The target was a flavodoxin-like domain-containing protein from Alteromonadaceae, and the sequence used may represent only one domain of it.

Target sequence: MSTRYSIIVGSMLGAAEYVADALAEVIREHNGQAEIHLEPALDDIPKDSVWVVCTSTHGAGDLPDNIQPFATSLENTDLSDISAYIVGLGDSSYDTFCFGAETMEGLLRKGGATLLEKPLHIDVLHHPIPEDEAVNWFRSRIRS

Starting sequence of the 94-residue minibinder: RRILEALRVSFEELARLLEEAERRGVVPGLSFSREARSAAILWEEGGVTYLAQFRSKDGRLDAVFYSRAPGEPLVEVDSDPIAERVVEIVEAAR

Backbone model:
């Protein structure tokens, strides 16, 4: 029985899509199934899958436009059956570093979701190939 | 991406030339990063920080360019001048 993962992408920098692709490869290497959601809608995302939120942050600390409707849908949703990982991308020279990922963490916890690990925050200027950092972190967490 | 295709180089050759550009100091302070299917160069010119990421996907060379002016956030740019600068860096390393 393979574990299903839903990778939920918020992307303003382009790198979040490449991070999502790399995480999907790791999942498949570990005999999991991965589906990537670039225009995430709550009703389309299986609740019997492990959620992986991968999002960047706009310079003002906002979520990218494509994930905002999903975030709004979470505000009053029971997520107590959900297990999730969070990967945030940002620019650490700004006070709003990874606020997008922090917003998603708050929404998931408020709904009762279980975060399987402390959210990962990646500074793309210190890690110019951010998918490598995400893969290294994730591979050690999804051992099966 | 179109300009990089004019170089007619594979991802492997591009990565080798970018590493050589770092070694030779083609641009002062240029740094090169490499993984199996991904490479990046990071450099600063005129007070602006540039990041160029390169990926081999489905037999194609993909590139994503970013810039950061002082006091501004890092932004992805659709910029022929950055692609042209990358071509200059690669040619200088040949």
């Amino acid at each position: 029985m393979s574990t299903r993962y839903s990778i939920i992408v918020g992307s303003m920098l382009g790198a979040a899509e490449y991070v999502a692709d790399a995480l999907a490869e790791v999942i498949r290497e570990h005999n999991g199934q991965a589906e990537i959601h670039l225009e995430p809608a709550l009703d389309d995302i299986p609740k019997d899958s492990v959620w992986v939120v991968c999002t960047s942050t706009h310079g003002a600390g906002d979520l990218p436009d494509n994930i905002q409707p999903f975030a709004t849908s979470l505000e009053n949703t029971d997520l107590s059956d959900i297990s999730a990982y969070i990967v945030g991308l940002g620019d650490s020279s700004y006070d709003t570093f990874c606020f997008g990922a922090e917003t998603m963490e708050g929404l998931l916890r408020k709904g009762g979701a279980t975060l399987l690990e402390k959210p990962l925050h990646i500074d793309v200027l210190h890690h110019p190939i951010p998918e490598d950092e995400a893969v290294n972190w994730f591979r050690s967490r999804i051992r099966s | 991406r179109r300009i990089l295709e004019a170089l007619r180089v594979s991802f492997e050759e591009l990565a080798r030339l970018l590493e050589e550009a770092e070694r030779r100091g083609v641009v002062p302070g240029l740094s090169f990063s490499r993984e199996a299917r991904s490479a990046a160069i990071l450099w600063e010119e005129g007070g602006v920080t540039y990041l160029a990421q390169f990926r081999s996907k489905d037999g194609r060379l993909d590139a994503v360019f970013y810039s950061r002016a002082p006091g501004e956030p890092l932004v992805e740019v659709d910029s022929d001048p950055i692609a042209e600068r990358v071509v200059e860096i690669v040619e200088a390393a040949r």

The site on the target comprised loops bearing Leu13, Gly59, Asp91, Tyr94, Leu125, Pro128 and Ile129, together with helical residues including Tyr18, Asp21, Glu25, Glu131 and Asp132. It thus mixed exposed nonpolar side chains with acidic ones, and the binder met it with strands and loops. All structures and effects described here came from computational comparison of predicted interfaces, and none was measured. Each step introduced substitutions into the parent sequence, meaning the best binder up to that point, and was judged against it.

In step 1, p.Ala39Val/p.Glu72Pro/p.Glu76Leu was predicted to destabilize the complex severely and was discarded. No reliable binding mode emerged. In the parent, binder Ala39 only grazed target Ile129, the backbone of Glu72 hydrogen-bonded to target Tyr94, and Glu76 lay against target Leu13 while bonding to the backbone of target Gly14. Proline lacks a backbone NH and leucine has no polar side-chain group, so either could have cost a hydrogen bond, but their effects were not separated.

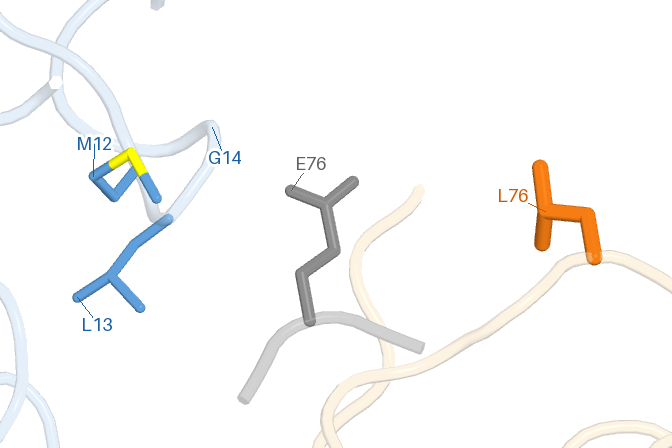
The p.Glu76Leu variant overlaid on the parent pose near target Met12, Leu13 and Gly14, with the old side chain in gray, the new one in orange and target residues in blue. These views use one predicted model apiece and draw its polar contacts as dashes; the text goes by what most predictions agree on, which may be fewer bonds.

Step 2 tested p.Arg55Glu/p.Tyr66Asn/p.Arg68Glu, which was predicted to be very harmful and was not retained. The binder could not be placed with confidence. Its Arg55 and Arg68 had formed salt bridges with target Glu131 and Asp91, respectively, and its Tyr66 had contacted target Leu13. Reversing both charges beside an acidic surface plausibly turned attraction into repulsion, although the change at position 66 may also have contributed.

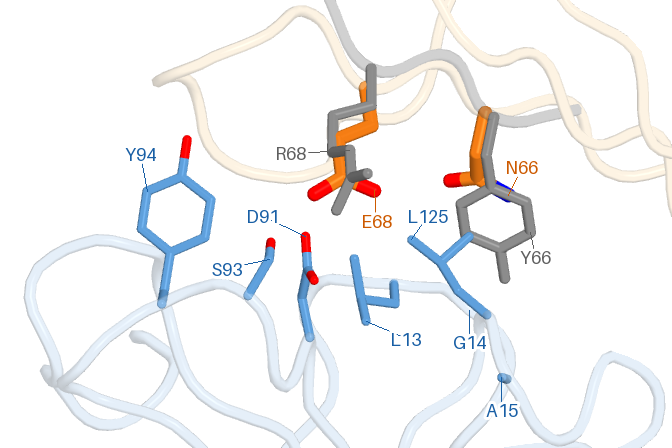
The p.Tyr66Asn/p.Arg68Glu substitutions overlaid on the parent pose near target Leu13, Asp91, Ser93 and Leu125.

The step 3 combination, p.Arg37Lys/p.Arg68Lys/p.Leu74Asp, was predicted to destabilize the complex and was dropped. Binder Lys37 did not maintain the salt bridge that arginine had made with target Glu25. Lys68 kept the bonds to target Asp91 and Ser93, but neither it nor Asp74 preserved the packing against target Leu125. Asp74 also placed a negative charge beside target Asp91. These changes probably outweighed new contacts elsewhere, including a salt bridge from binder Lys57 to target Glu17.

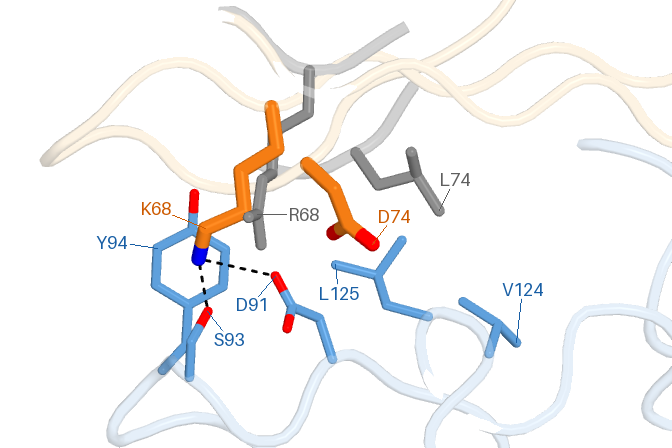
The p.Arg68Lys/p.Leu74Asp substitutions with target Asp91, Ser93, Tyr94, Val124 and Leu125.

In step 4, p.Leu74Ile alone was predicted to be harmful, leaving the parent unchanged. The new loop residue still touched target Leu125, added packing against target Asp91 and Val124, and made a backbone hydrogen bond to that aspartate. Elsewhere, binder Lys57 gained a salt bridge, but Arg37 lost its bridge to target Glu25 and Glu35 lost contact with target Ile129 and Asp132. A closer local fit may have come at the expense of the other edge of the interface.

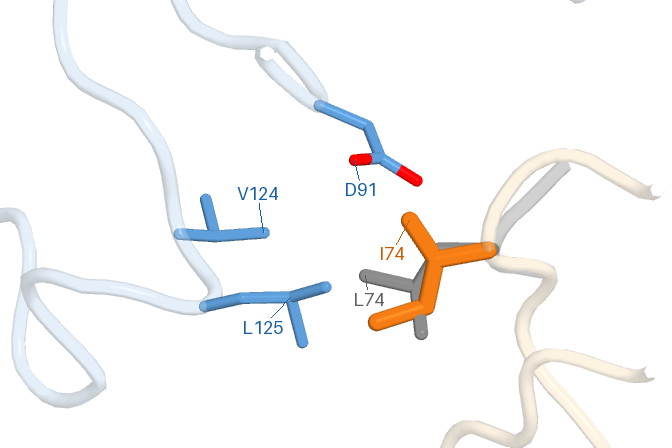
The p.Leu74Ile substitution with target Asp91, Val124 and Leu125.

Step 5 introduced p.Tyr66Ser, which was predicted to stabilize the complex and entered the parent sequence. The tyrosine, on the binder's fourth strand, had packed against target Leu13 and bonded to its backbone, whereas serine made no persistent contact. Binder Arg55 switched its salt bridge from target Glu131 to Asp21, the backbones of binder Asp62 and Ala63 gained hydrogen bonds to target Tyr18, and binder Leu51 left target Pro128. Removing the bulky ring apparently let the strands settle differently against the target helix.

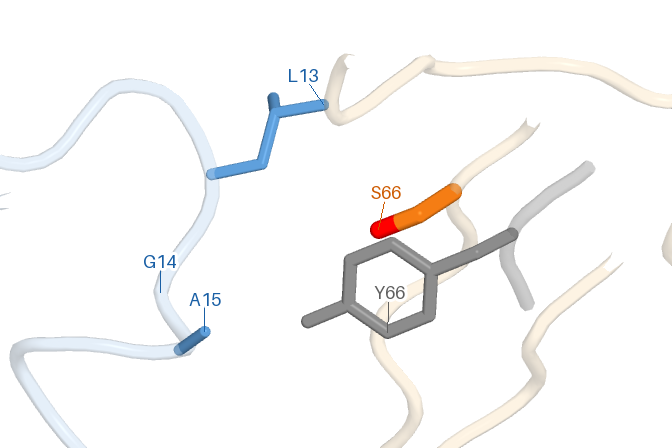
The p.Tyr66Ser substitution with target Leu13, Gly14 and Ala15.

For p.Leu51Ile, in step 6, the prediction was a large destabilization, and leucine was kept. This residue on the binder's third strand had packed against target Val124, and isoleucine touched both that residue and target Leu125. The contacts therefore did not explain the result, although branching closer to the backbone may have suited this position poorly.

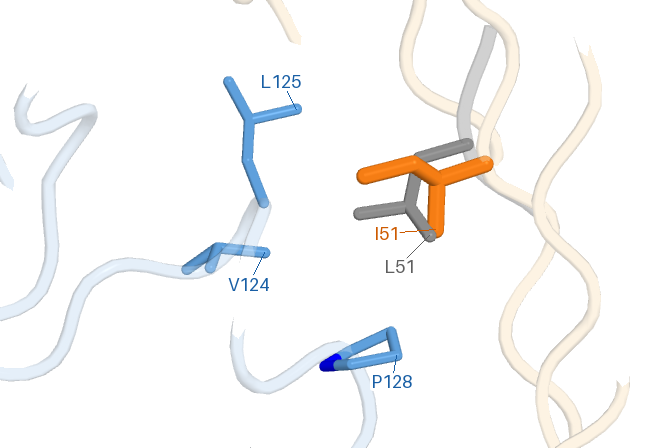
The p.Leu51Ile substitution with target Val124, Leu125 and Pro128.

Step 7, p.Arg34Tyr/p.Arg37Tyr/p.Pro73Asn, was predicted to be harmful and was set aside. Binder position 34 only brushed target Ile129 with either side chain. Asn73 still lay against target Tyr94 and added hydrogen bonds to target Thr96 and the backbone of target Gly59, but Tyr37 gave up the salt bridge with target Glu25. That loss, or the greater flexibility of a loop without its proline, may have offset the new bonds.

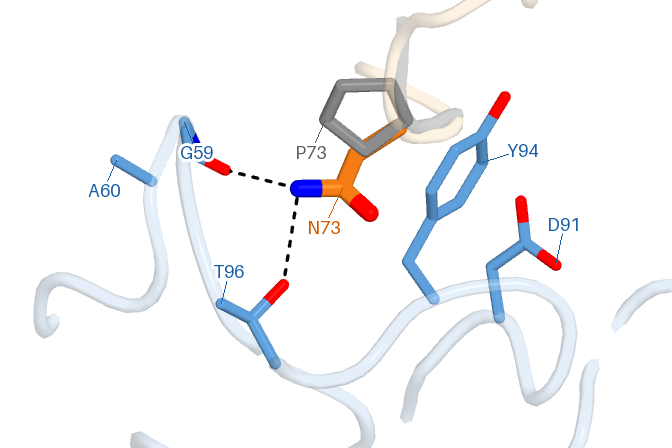
The p.Pro73Asn substitution with target Gly59, Asp91, Tyr94 and Thr96.

In step 8, p.Leu74Trp was predicted to destabilize the complex greatly and was rejected. Binder Leu74 had by then been packing against target Asp91 and Leu125, with a backbone hydrogen bond to the former. With tryptophan there was no dependable model of the complex, suggesting that the space could not accommodate a large, rigid ring system.

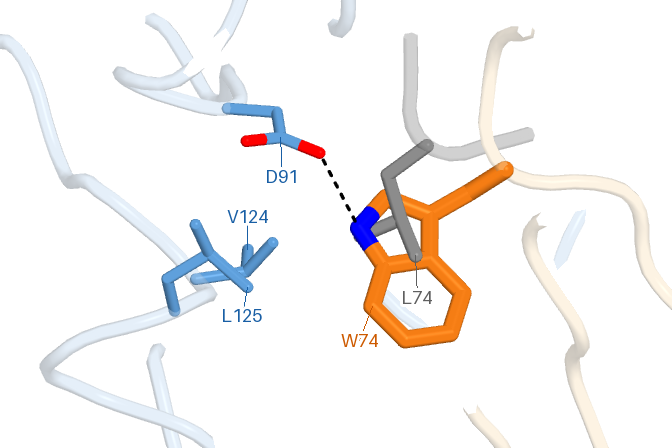
The p.Leu74Trp substitution with target Asp91, Val124 and Leu125.

The substitutions of step 9, p.Arg37Gly/p.Ser38Thr/p.Gln53Arg, were predicted to be highly harmful and were not carried forward. The binder's placement became uncertain. In the parent, Arg37 paired with target Glu25, Ser38 touched target Ile129 and bonded to target Glu131, and Gln53 bonded to the backbone of target Pro128. Glycine removed a charge, while threonine and arginine added bulk that may have crowded these polar contacts.

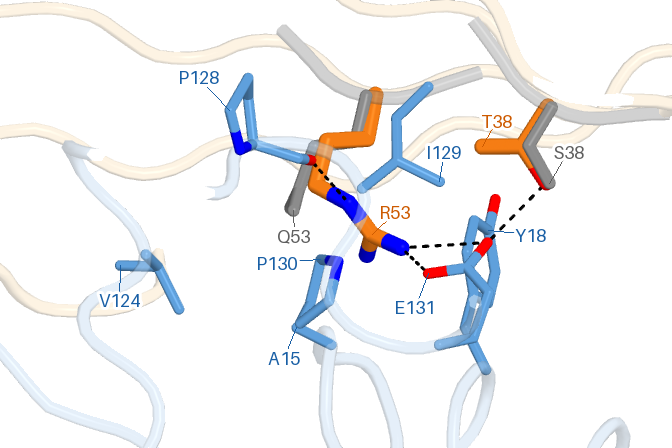
The p.Ser38Thr/p.Gln53Arg substitutions with target Tyr18, Pro128, Ile129 and Glu131.

Step 10 combined p.Glu35Met/p.Leu42Tyr/p.Asp78Arg, which was predicted to destabilize the complex markedly and was discarded. No convincing pose was obtained. Methionine would have removed the like-charge pairing of binder Glu35 with target Asp132, while binder Leu42 had scarcely reached target Leu125 and binder Asp78 had no stable partner. The parent's contacts offered no clear explanation.

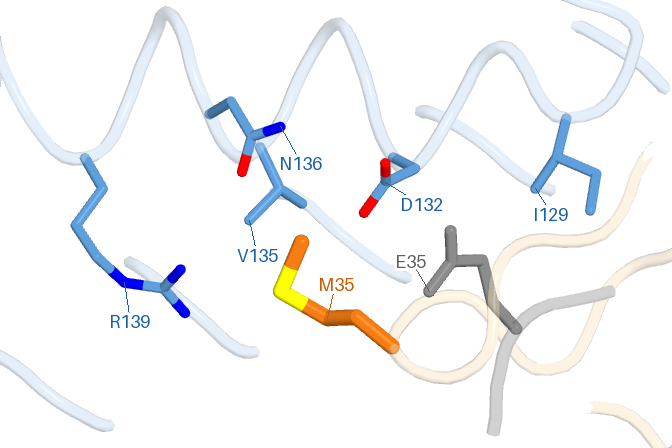
The p.Glu35Met variant overlaid on the parent pose near target Ile129, Asp132 and Val135.

In step 11, p.Arg55Leu/p.Val64Trp/p.Arg68Met was predicted to be very harmful and was not adopted. The binder moved to a different pose, with Leu55 and Trp64 against target Asp95 and Phe99, and Met68 against target Thr72 and Glu75. The replaced arginines had formed salt bridges with target Asp21 and Asp91, and binder Val64 had fitted against target Gly14 and Tyr18. Losing those charges while enlarging a closely packed residue probably disfavored the original arrangement.

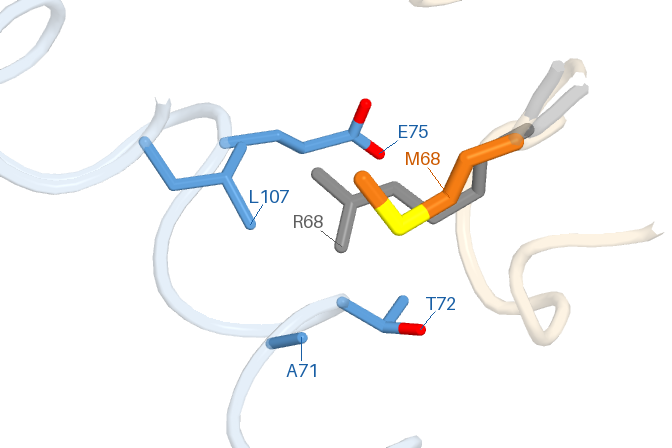
The p.Arg68Met substitution with target Ala71, Thr72, Glu75 and Leu107, with the parent binder overlaid on the new pose.

With p.Glu5Asp/p.Glu35Arg/p.Val75Gln, step 12 was predicted to stabilize the complex, and this variant became the parent sequence. Binder Arg35 retained the packing against target Ile129 and Asp132 and replaced the like-charge pairing with a salt bridge to that aspartate. Binder Gln75 came into light contact with target His58 and Gly59, and position 5 remained without a steady partner. The charge reversal was a plausible source of the gain, but it was not tested alone.

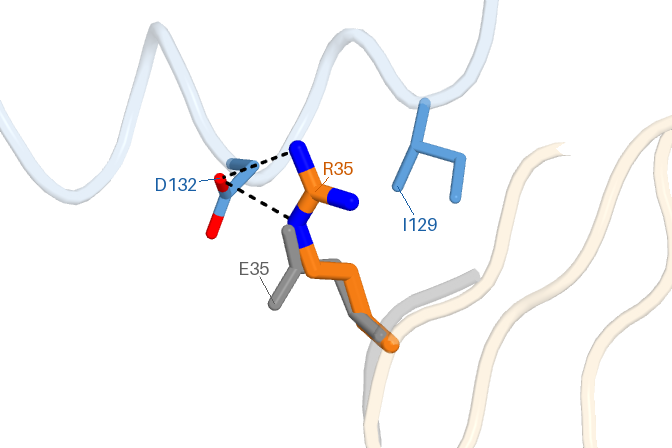
The p.Glu35Arg substitution with target Ile129 and Asp132.

In step 13, p.Ser10Thr/p.Ala69Pro/p.Leu74Ile was predicted to be helpful and was taken into the parent sequence. Binder positions 10 and 69 made no lasting target contact before or after, and Ile74 kept the interactions of leucine with target Asp91 and Leu125. New packing appeared between binder Leu51 and target Pro128, binder Arg68 and target Leu125, and binder Pro73 and target Asp91. Pro69 may have stiffened the loop in a suitable shape, though no single substitution could be credited. Because p.Leu74Ile had been unfavorable in step 4, its effect may have depended on the surrounding sequence.

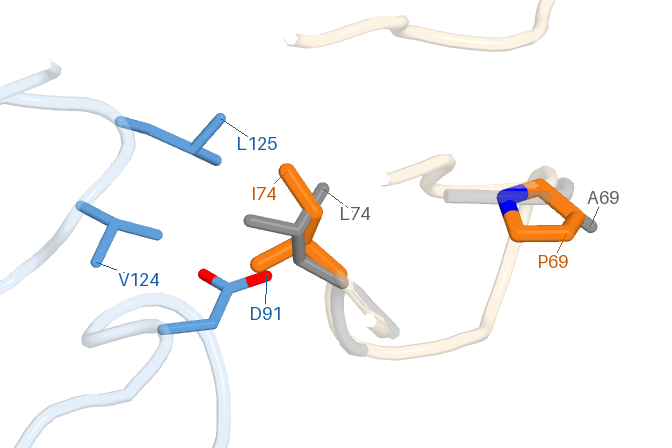
The p.Ala69Pro/p.Leu74Ile substitutions with target Asp91, Val124 and Leu125.

Step 14 examined p.Ala40Pro/p.Ala63Leu/p.Pro73Val, which was predicted to destabilize the complex severely and was dropped. No trustworthy pose resulted. Binder Ala40 had rested on target Pro128, the backbone of Ala63 had bonded to target Tyr18, and Pro73 had packed against target Asp91 and Tyr94. Proline could have disrupted the binder's second strand, although the added bulk at position 63 or the loosened loop may also have mattered.

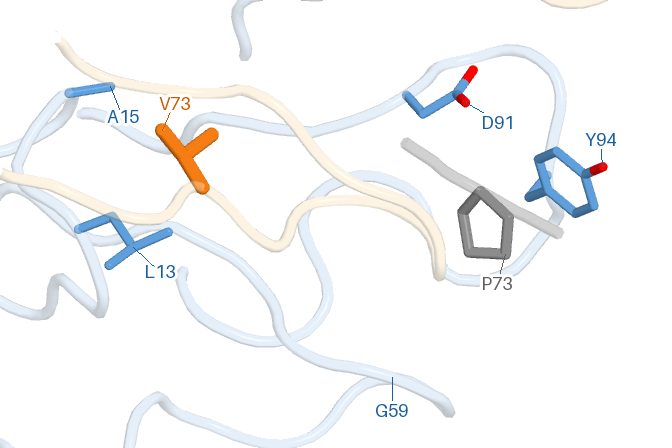
The p.Pro73Val variant overlaid on the parent pose near target Gly59, Asp91 and Tyr94.

In step 15, p.Glu76Lys was predicted to be strongly harmful, and glutamate was retained. Binder Glu76 had packed against target Leu13 and hydrogen-bonded to the backbone of target Leu13 and Ala15. Lysine still touched this loop but bonded to the backbone of target Met12 and Leu13. A carboxylate accepts hydrogen bonds from backbone NH groups whereas lysine donates them, so the loop probably preferred an acceptor despite the acidity of the wider site.

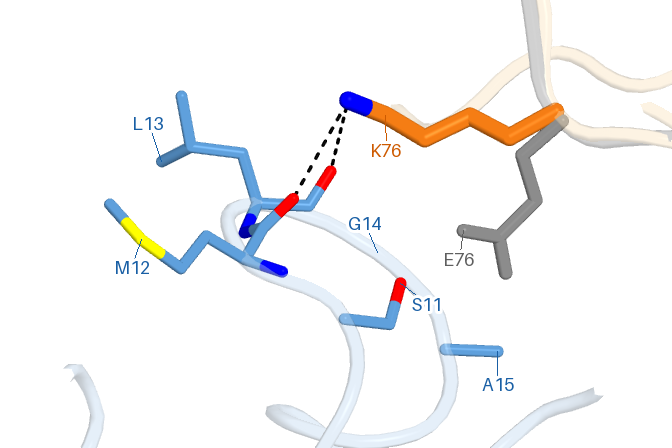
The p.Glu76Lys substitution with target Met12, Leu13, Gly14 and Ala15.

For step 16, p.Leu51Asn was predicted to destabilize the complex greatly and was rejected. Binder Leu51 had packed against target Val124 and Pro128, and the variant could not be positioned reliably. A polar amide was probably a poor match for this patch. Since isoleucine had also fared badly here, shape appeared to matter as well as nonpolar character.

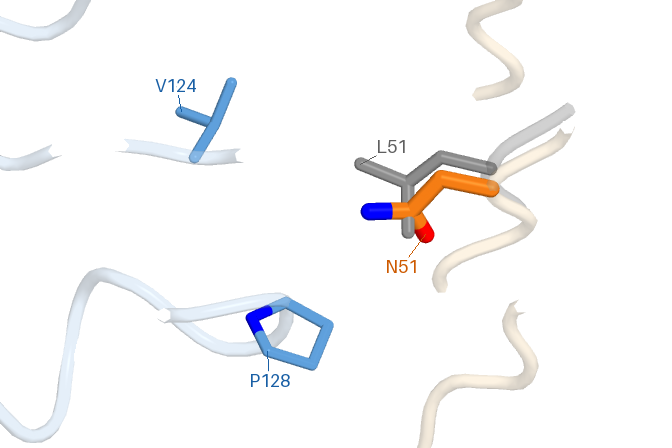
The p.Leu51Asn substitution with target Val124 and Pro128.

The best design was that of step 13, which carried p.Glu5Asp/p.Ser10Thr/p.Glu35Arg/p.Tyr66Ser/p.Ala69Pro/p.Leu74Ile/p.Val75Gln relative to the start. It was predicted to form a much more stable complex than the starting design, with a confidently modelled interface.

Final sequence: RRILDALRVTFEELARLLEEAERRGVVPGLSFSRRARSAAILWEEGGVTYLAQFRSKDGRLDAVFSSRPPGEPIQEVDSDPIAERVVEIVEAAR

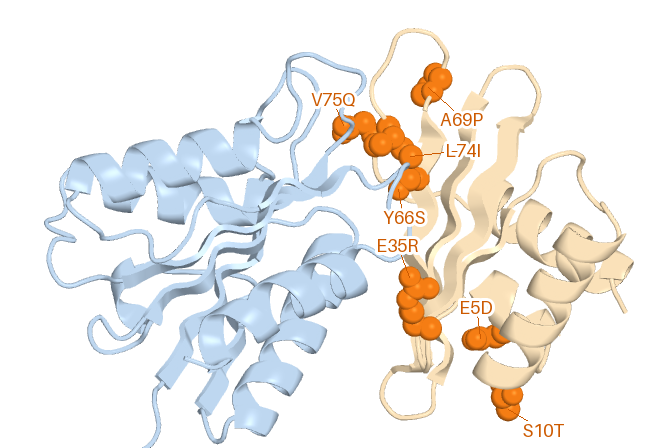
The whole final complex, with the target in pale blue, the binder in pale orange and side chains that differ from the start as orange spheres.

Overall, the predictions favored basic binder residues opposite the target's acids: Arg35 at Asp132, Arg37 at Glu25, Arg55 at Asp21, Lys57 at Glu17 and Arg68 at Asp91. This pattern rested on modelled contacts and combined substitutions rather than isolated tests. Target backbone groups were met by polar binder side chains, with Glu76 at Leu13 and Ala15, Gln53 at Pro128, and Gln75 at Thr57 and Gly59.

For packing, the predictions favored binder Leu51 against target Val124 and Pro128, and leucine or isoleucine at position 74, depending on context, against target Leu125. Binder Val64 and Pro73 covered target Tyr18 and Tyr94, respectively, and serine was preferred to tyrosine at position 66, apparently letting the fourth strand engage target Tyr18. The predictions argued against isoleucine or asparagine at binder position 51, tryptophan at 74, lysine at 76, and combinations that removed the arginines facing the target's acidic residues.